Side-chain changes in a nanobody against an FHA domain-containing protein

A cysteine on a strand of the target, an FHA domain-containing protein from Pirellulaceae, marked the site studied here, alongside small hydrophobic residues and charged loops. The binder was a 124-residue nanobody. All complexes were computed, and every effect on binding was inferred from those models rather than measured.

Target sequence, possibly a single domain: MKIKLLCQNALASPREITIDRFPIELGRGVAVGVRIDDRWLSRRHCELTMCGESVVVRDLGSSHGTYVNGQRLTAGVALDEGDELQIGLSHFIVEYQDERAKLHDSAGFDAAVV

Starting nanobody: QVQLVESGGGLVQPGGSLRLSCAASGFTISRYYMGWFRQDPGKEREFVAALEPGPGGAAYADSVKGRFTISRDNAKNTLYLQMNNPKPEDTAVYYCARIKIVDNPYNPNGVSYWGQGTQVTVSS

Predicted starting complex, target first:
Amino acid sequence: MKIKLLCQNALASPREITIDRFPIELGRGVAVGVRIDDRWLSRRHCELTMCGESVVVRDLGSSHGTYVNGQRLTAGVALDEGDELQIGLSHFIVEYQDERAKLHDSAGFDAAVV
Amino acid sequence: QVQLVESGGGLVQPGGSLRLSCAASGFTISRYYMGWFRQDPGKEREFVAALEPGPGGAAYADSVKGRFTISRDNAKNTLYLQMNNPKPEDTAVYYCARIKIVDNPYNPNGVSYWGQGTQVTVSS
Repeated sequence: MKIKLLCQNALASPREITIDRFPIELGRGVAVGVRIDDRWLSRRHCELTMCGESVVVRDLGSSHGTYVNGQRLTAGVALDEGDELQIGLSHFIVEYQDERAKLHDSAGFDAAVV
Repeated sequence: QVQLVESGGGLVQPGGSLRLSCAASGFTISRYYMGWFRQDPGKEREFVAALEPGPGGAAYADSVKGRFTISRDNAKNTLYLQMNNPKPEDTAVYYCARIKIVDNPYNPNGVSYWGQGTQVTVSS
């Protein structure tokens, strides 16, 4: 299972982040699995875990909080397709990737990066 | 669109059994945290049971542990609540739920979608 975080800031680079390993930490620090250059992020800001095919986000005691659809997390929240994740000044739309479609396609569309 | 439709409620005698069903549409039930809540008139909805996506870990309210079992059938996209040995105190409207705040599944405010409910009455 992979997810993409589609950055909503027009000036951001990269505009998307692909995550295919769990658990993974997001933050400004060098030790996290996904580093984001955002001065309002804590070094270890939030964590993504997987249960079955569901991705859960948890705040790691960040200074400015982790938000899903505008609500500050106080507990782990399941991310749905199209949810907005906000950490620091960064806003992302969550997109789930269907690995089954990629594994079965030999003719119809690009088997992306498998 | 997400829909949850409960069925299987009705009158049951104490010590009997009843199985509630919740047919899900608009999403794949096995990918989400699912649960059952119940409500007495004039009270808040009360947690009954939750089921994790994938491997199927389950949690239960203390009042129903050992008597109720939550399960799902992925081929039918349907959640179940098996109610064995029901008591008069189990009389309530039972609601199927898709849970958003998963670390705190007993809190009804963490539910993103509700069914319309099915009445269960345990005769006294």

Numbering is sequential along each chain, and all changes were in the binder. Initially, R31 in CDR1 formed a salt bridge with target E53, while Y33 (CDR1), E52 and P53 (CDR2) gathered around target C51. CDR3 ran along target residues A75 to D80. Each mutant was compared with the working design, the best found up to that point.

Combining G54L in CDR2 with R98K and V102E in CDR3 sharply decreased predicted affinity, and no reliable complex emerged. Binder R98 had paired with target D80, and V102 had rested on target V56 while hydrogen bonding to the G76 backbone. A carboxylate probably suited that nonpolar spot poorly, although the three changes were not separated.

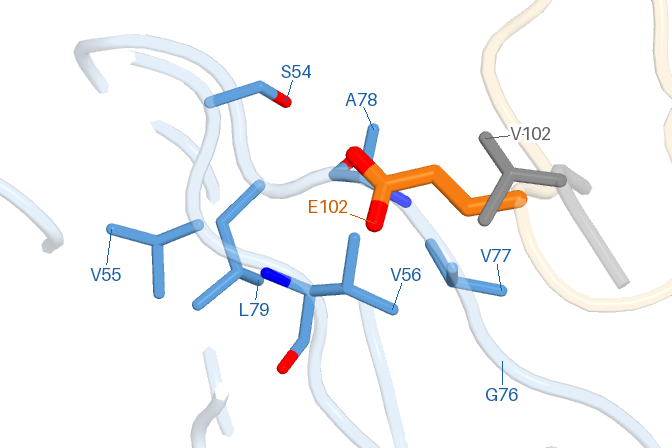
V102E, laid onto the earlier pose near target V56, G76 and A78, with the old side chain gray, the new one orange and target residues blue. Here and below, any dashes link polar atoms that lie close in one sampled model; some don't hold up in repeat predictions, and the text doesn't count them.

The CDR1 mutant Y32S was predicted to bind better and became the working design. The tyrosine had only grazed target D80, and the serine made no lasting contact, but neighboring R31 now reached target D98. Removing the ring may have let the loop settle differently.

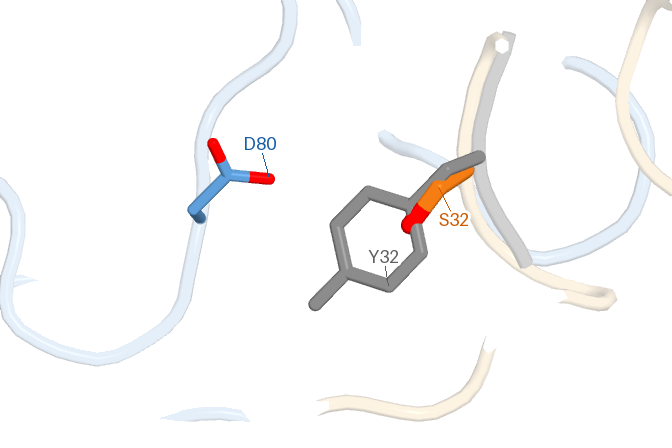
Y32S beside target D80.

With R31Y, P55A (CDR2) and K100S (CDR3), predicted affinity fell steeply and the binder could not be placed reliably. R31 had formed salt bridges with target E53 and D98. K100 had done so with target D80 and D83, besides packing on V77 and hydrogen bonding to the A78 backbone. Because P55 had no stable contact, losing positive charge against these acids was the likelier cause.

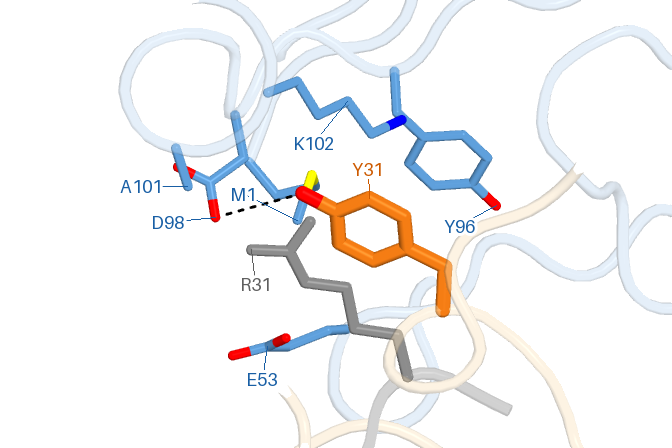
R31Y near target M1, E53 and D98.

D103Y in CDR3 greatly decreased predicted affinity on its own, leaving no dependable model of the complex. The aspartate had paired with target R58, lain against A75 and G76, and hydrogen bonded to the G76 backbone. A bulky, neutral ring could not keep the salt bridge and may have crowded the loop.

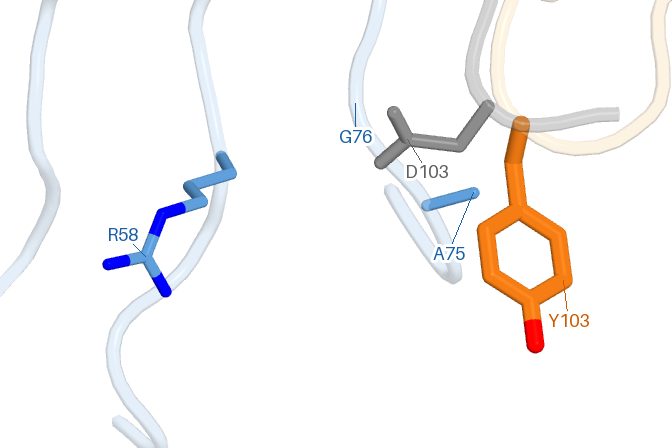
D103Y with target R58, A75 and G76.

Y33F increased predicted affinity and was carried forward. The phenylalanine kept the tyrosine's contacts with target C51 and V56 and added A78. These side chains form a nonpolar patch, which presumably accommodated the ring more readily without its hydroxyl.

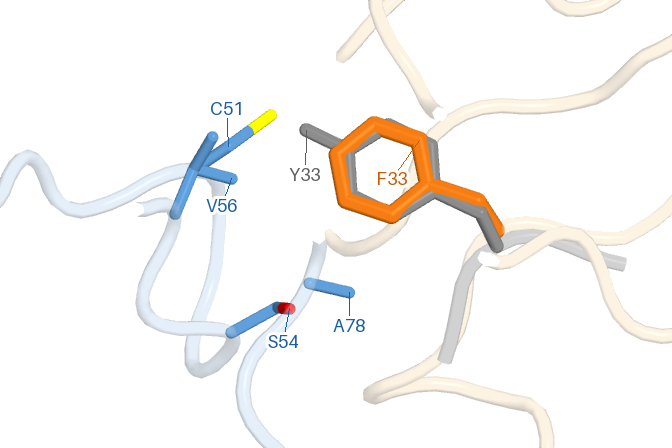
Y33F against target C51, V56 and A78.

G54S left predicted affinity essentially unchanged and was not kept. The glycine had brushed target G52, whereas the serine made a main-chain hydrogen bond with target E53. Binder P53 meanwhile lost its contact with target C51, so the gain and loss may have cancelled.

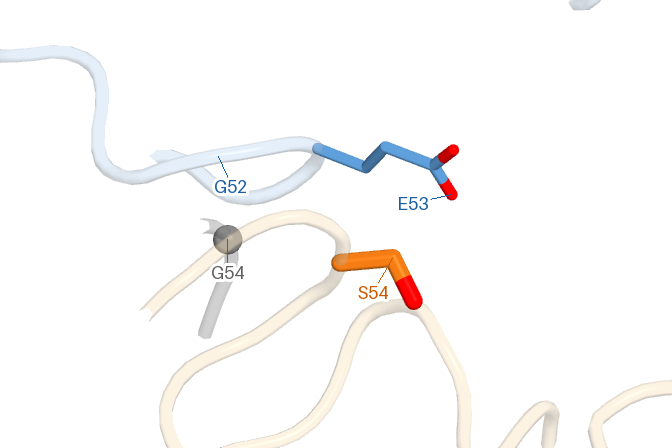
G54S next to target G52 and E53.

A mutant carrying E52R, with N104L and G110S in CDR3, was predicted to bind better and replaced the working design. The arginine lay against target C51 as the glutamate had, and positions 104 and 110 had no persistent contact before or after. Packing on target G76 passed from binder D103 to V102. The contacts did not explain the gain; added positive charge may have suited this acidic site, but no change was tested alone.

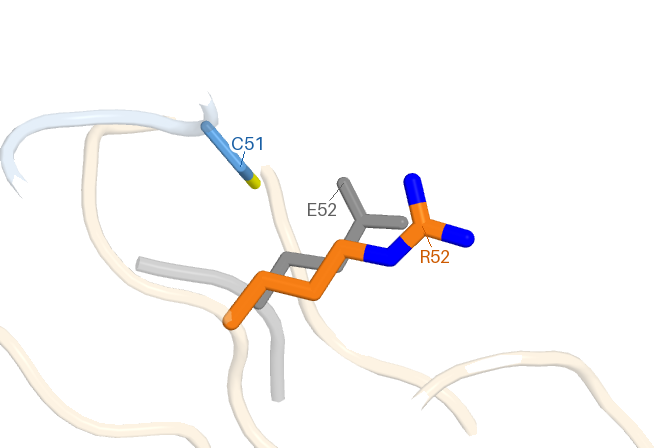
E52R at target C51.

Predicted affinity dropped heavily for F33S with the CDR3 changes R98E and I99W, and no credible pose was found. Serine removed the ring covering target C51, V56 and A78, and glutamate put a like charge where R98 had paired with target D80. Either could have been damaging, as could the added bulk at I99, which had only skimmed target A78.

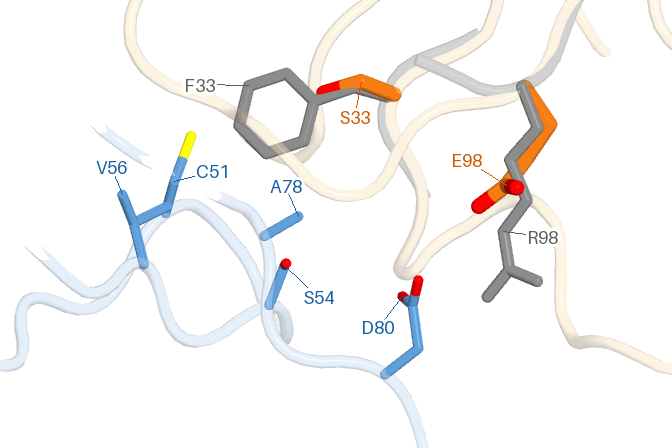
F33S and R98E, laid onto the earlier pose near target C51, V56, A78 and D80.

R31A, P53E and I99R together were predicted to bind far worse. The binder shifted, and A31 made a backbone hydrogen bond to target S54 in place of the salt bridge to target E53. The new glutamate touched target C51 but lacked the proline's contact with target S54, R99 found no regular partner, and binder R52 left C51. Trading a positive charge for a negative one near target E53 was probably unfavorable.

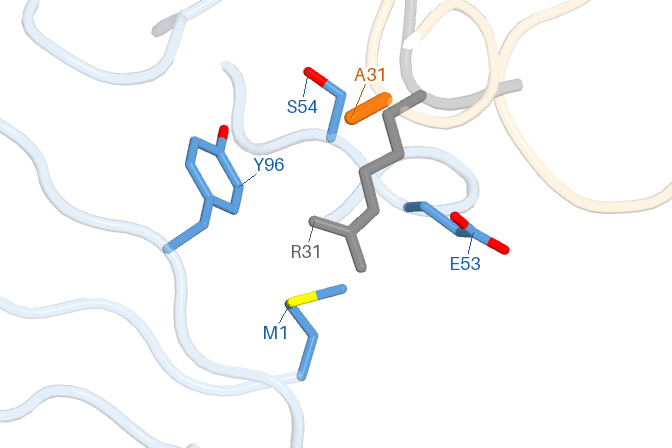
R31A near target E53 and S54.

R31N, K100N and the CDR3 change I101Y caused a large decrease in predicted affinity, with no trustworthy pose. Neutral asparagines could not replace the salt bridges from R31 to target E53 or from K100 to target D80 and D83. I101 had only lightly contacted target A75 to V77, and the tyrosine's contribution was unclear.

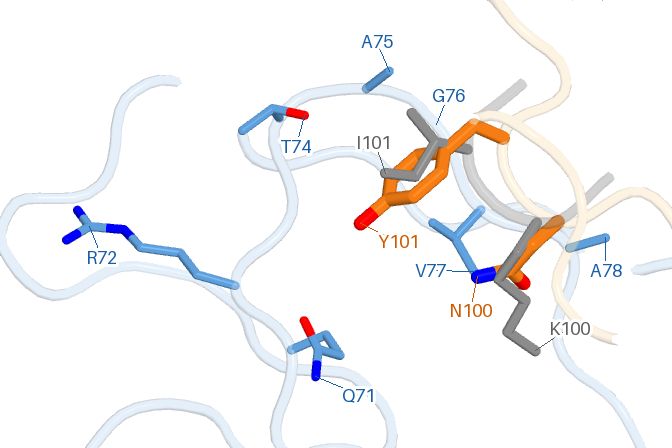
K100N and I101Y along target A75 to A78.

The combination of F33Y, G54L and D103E was predicted to bind much worse, although many contacts survived. The tyrosine kept target C51 and A78 but lost V56, while the leucine reached target E53 and D110. E103 retained the bonds to target R58 and G76, but binder V102 no longer packed on G76. Restoring the hydroxyl probably contributed, given the earlier Y33F result, but the contacts did not account for so large a loss.

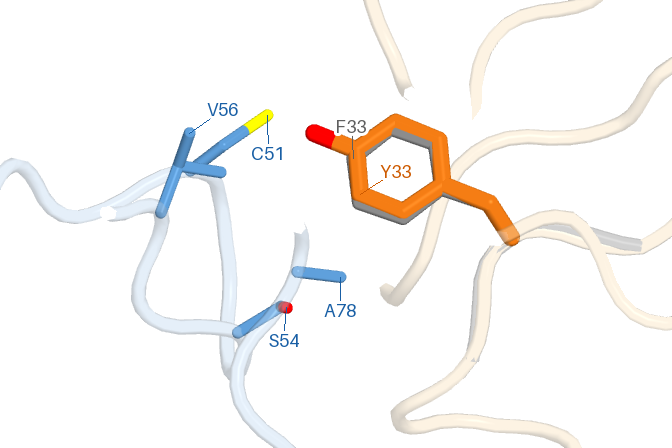
F33Y near target C51, V56 and A78, with the old binder laid onto the new pose.

P53F, R98K and D103T decreased predicted affinity. In a shifted pose, the phenylalanine lay on target C51 and G52 instead of C51 and S54, and the lysine still paired with target D80. The threonine kept the hydrogen bond to target G76 but not the R58 salt bridge, a plausible part of the cost. Binder R52 also lost target C51, and V102 lost A78.

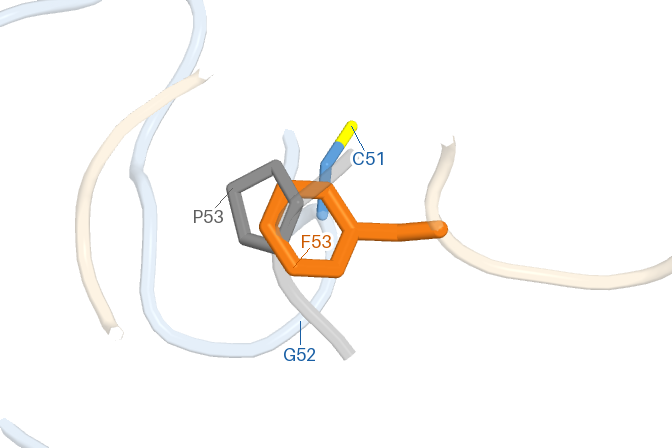
P53F by target C51 and G52, with the old binder laid onto the new pose.

For P53V, K100W and I101V, predicted affinity was far lower and the complex could not be modelled with confidence. The valines were modest substitutions, though one replaced the proline resting on target C51 and S54. Tryptophan offered no charge to target D80 and D83, making the loss of K100 the leading suspect.

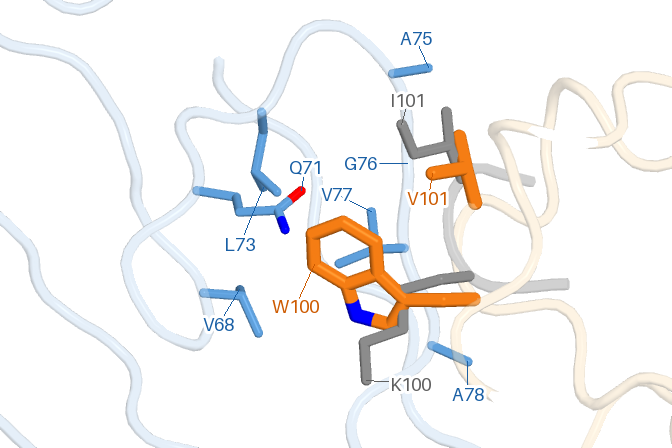
K100W and I101V near target V68, V77 and A78.

R31V, R52W and I99W yielded a mutant predicted to bind worse. V31 exchanged the salt bridge with target E53 for a backbone hydrogen bond to target S54, W52 stayed on C51, and W99 had no consistent contact. As the binder moved, V102 stopped packing on target G76 and A78. The larger nonpolar rings apparently did not compensate for the two lost arginines.

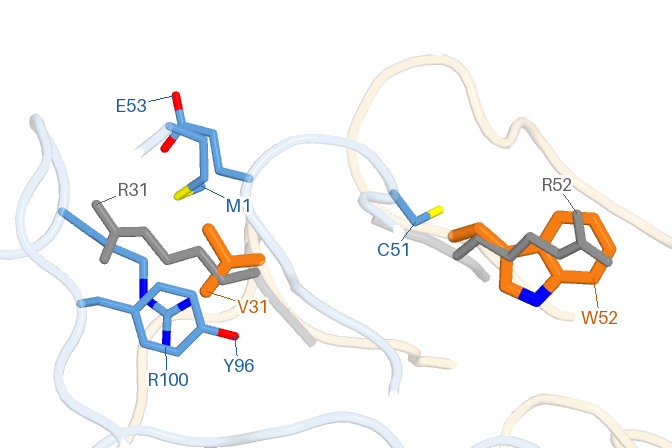
R31V and R52W near target C51 and E53.

Predicted affinity decreased strongly with P53G, G54Y and D103M. The glycine retained only a faint contact with target C51, which the tyrosine now packed against. The methionine touched target A75 but lost the bonds to R58 and G76. The pose moved, drawing binder R31 off target E53 and V102 off A78. Both a looser CDR2 and the missing carboxylate may have contributed.

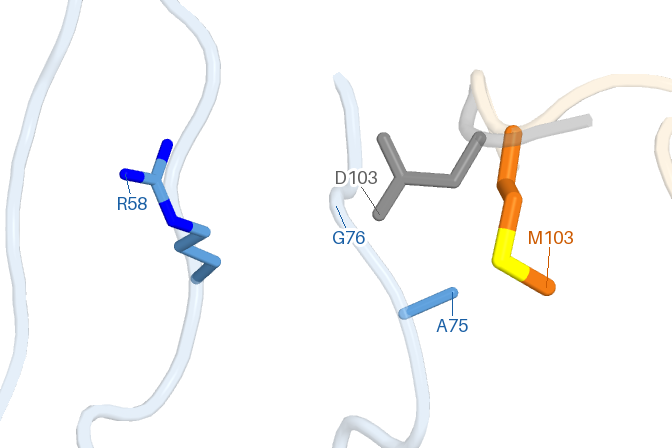
D103M with target R58, A75 and G76.

The mutant with R31S, G54L and K100E was predicted to bind much worse and had no convincing pose. Serine gave up the pairing with target E53, and leucine added bulk near target G52. Glutamate reversed the charge facing target D80 and D83, probably turning attraction into repulsion.

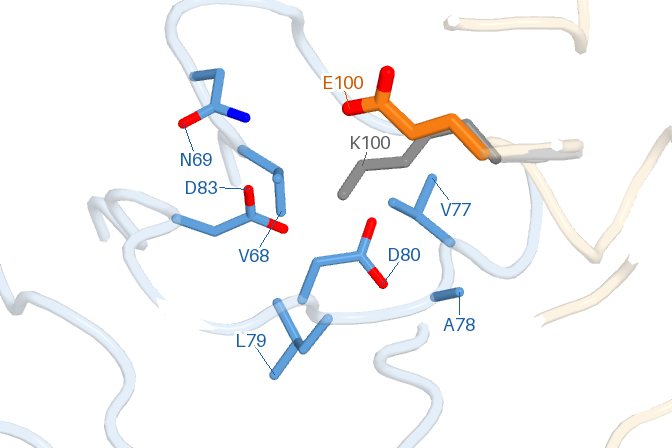
K100E, laid onto the earlier pose near target V77, A78, D80 and D83.

G54S, I99F and D103S lowered predicted affinity. The serine at 54 again bonded to the backbone of target E53, and the phenylalanine made no sustained contact. S103 kept the hydrogen bond to target G76 but lost R58 and A75, and binder V102 packed less extensively. Since G54S alone had been neutral in an earlier design, the lost salt bridge seemed a likelier cause.

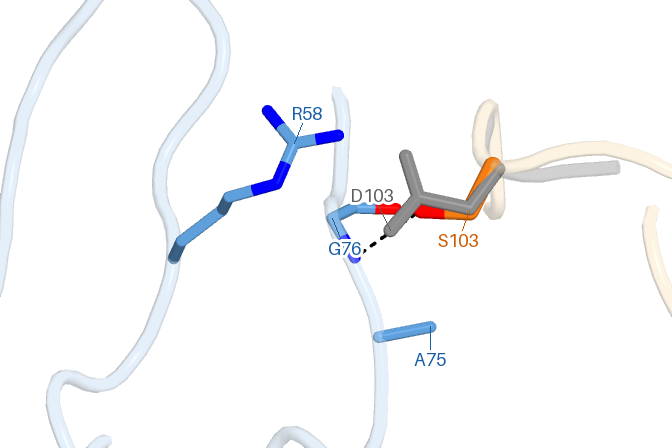
D103S beside target R58, A75 and G76.

Together, R52Y, I99V and V102T were predicted to bind worse. The tyrosine hardly reached target C51, and V99 remained marginal at target A78. T102 kept the main-chain bond to target G76 and added another hydrogen bond there, but stopped packing on V56 and G76. The polar gain may not have repaid the lost nonpolar contact.

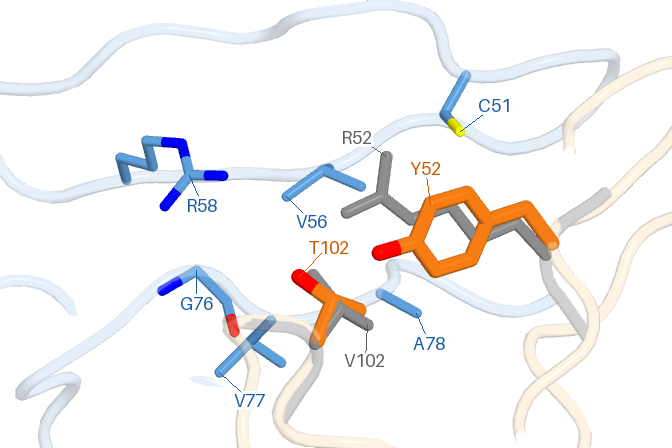
V102T and R52Y near target C51, V56, G76 and A78.

The best design overall carried Y32S, Y33F, E52R, N104L and G110S. It had a confidently modelled interface and was predicted to bind far better than the starting nanobody.

Final nanobody: QVQLVESGGGLVQPGGSLRLSCAASGFTISRSFMGWFRQDPGKEREFVAALRPGPGGAAYADSVKGRFTISRDNAKNTLYLQMNNPKPEDTAVYYCARIKIVDLPYNPNSVSYWGQGTQVTVSS

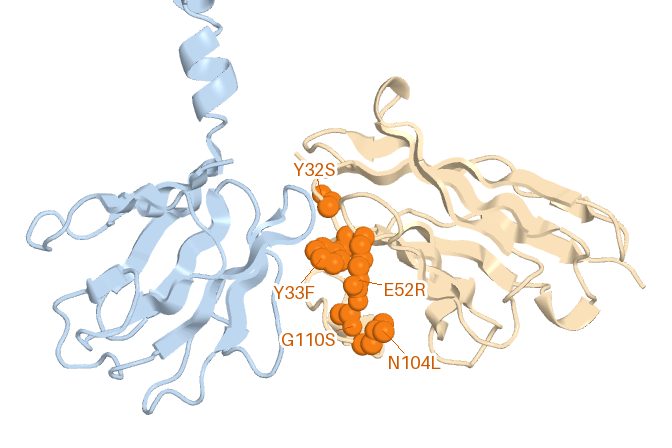
The final complex, with the target pale blue, the binder pale orange and side chains that differ from the start as orange spheres.

The predictions favored a nonpolar center flanked by complementary charges. Target C51, V56 and A78 were best covered by phenylalanine at binder position 33, supported by P53 and V102, with a small serine preferred to tyrosine at 32. CDR3 held the target backbone at G76 and A78 through V102, D103 and K100. Around this center, the models favored R31 opposite target E53, R98 opposite D80, K100 opposite D80 and D83, and the short acid D103 opposite R58. Binder R52, L104 and S110 were favored only as a group.

The changes to avoid were those that removed or reversed these charges or brought polar groups onto the nonpolar patch. Every mutant altering R31, K100 or D103 was predicted to bind worse, though only D103Y was tested alone, and no mutant with added bulk at binder 54 or 99 improved on the working design.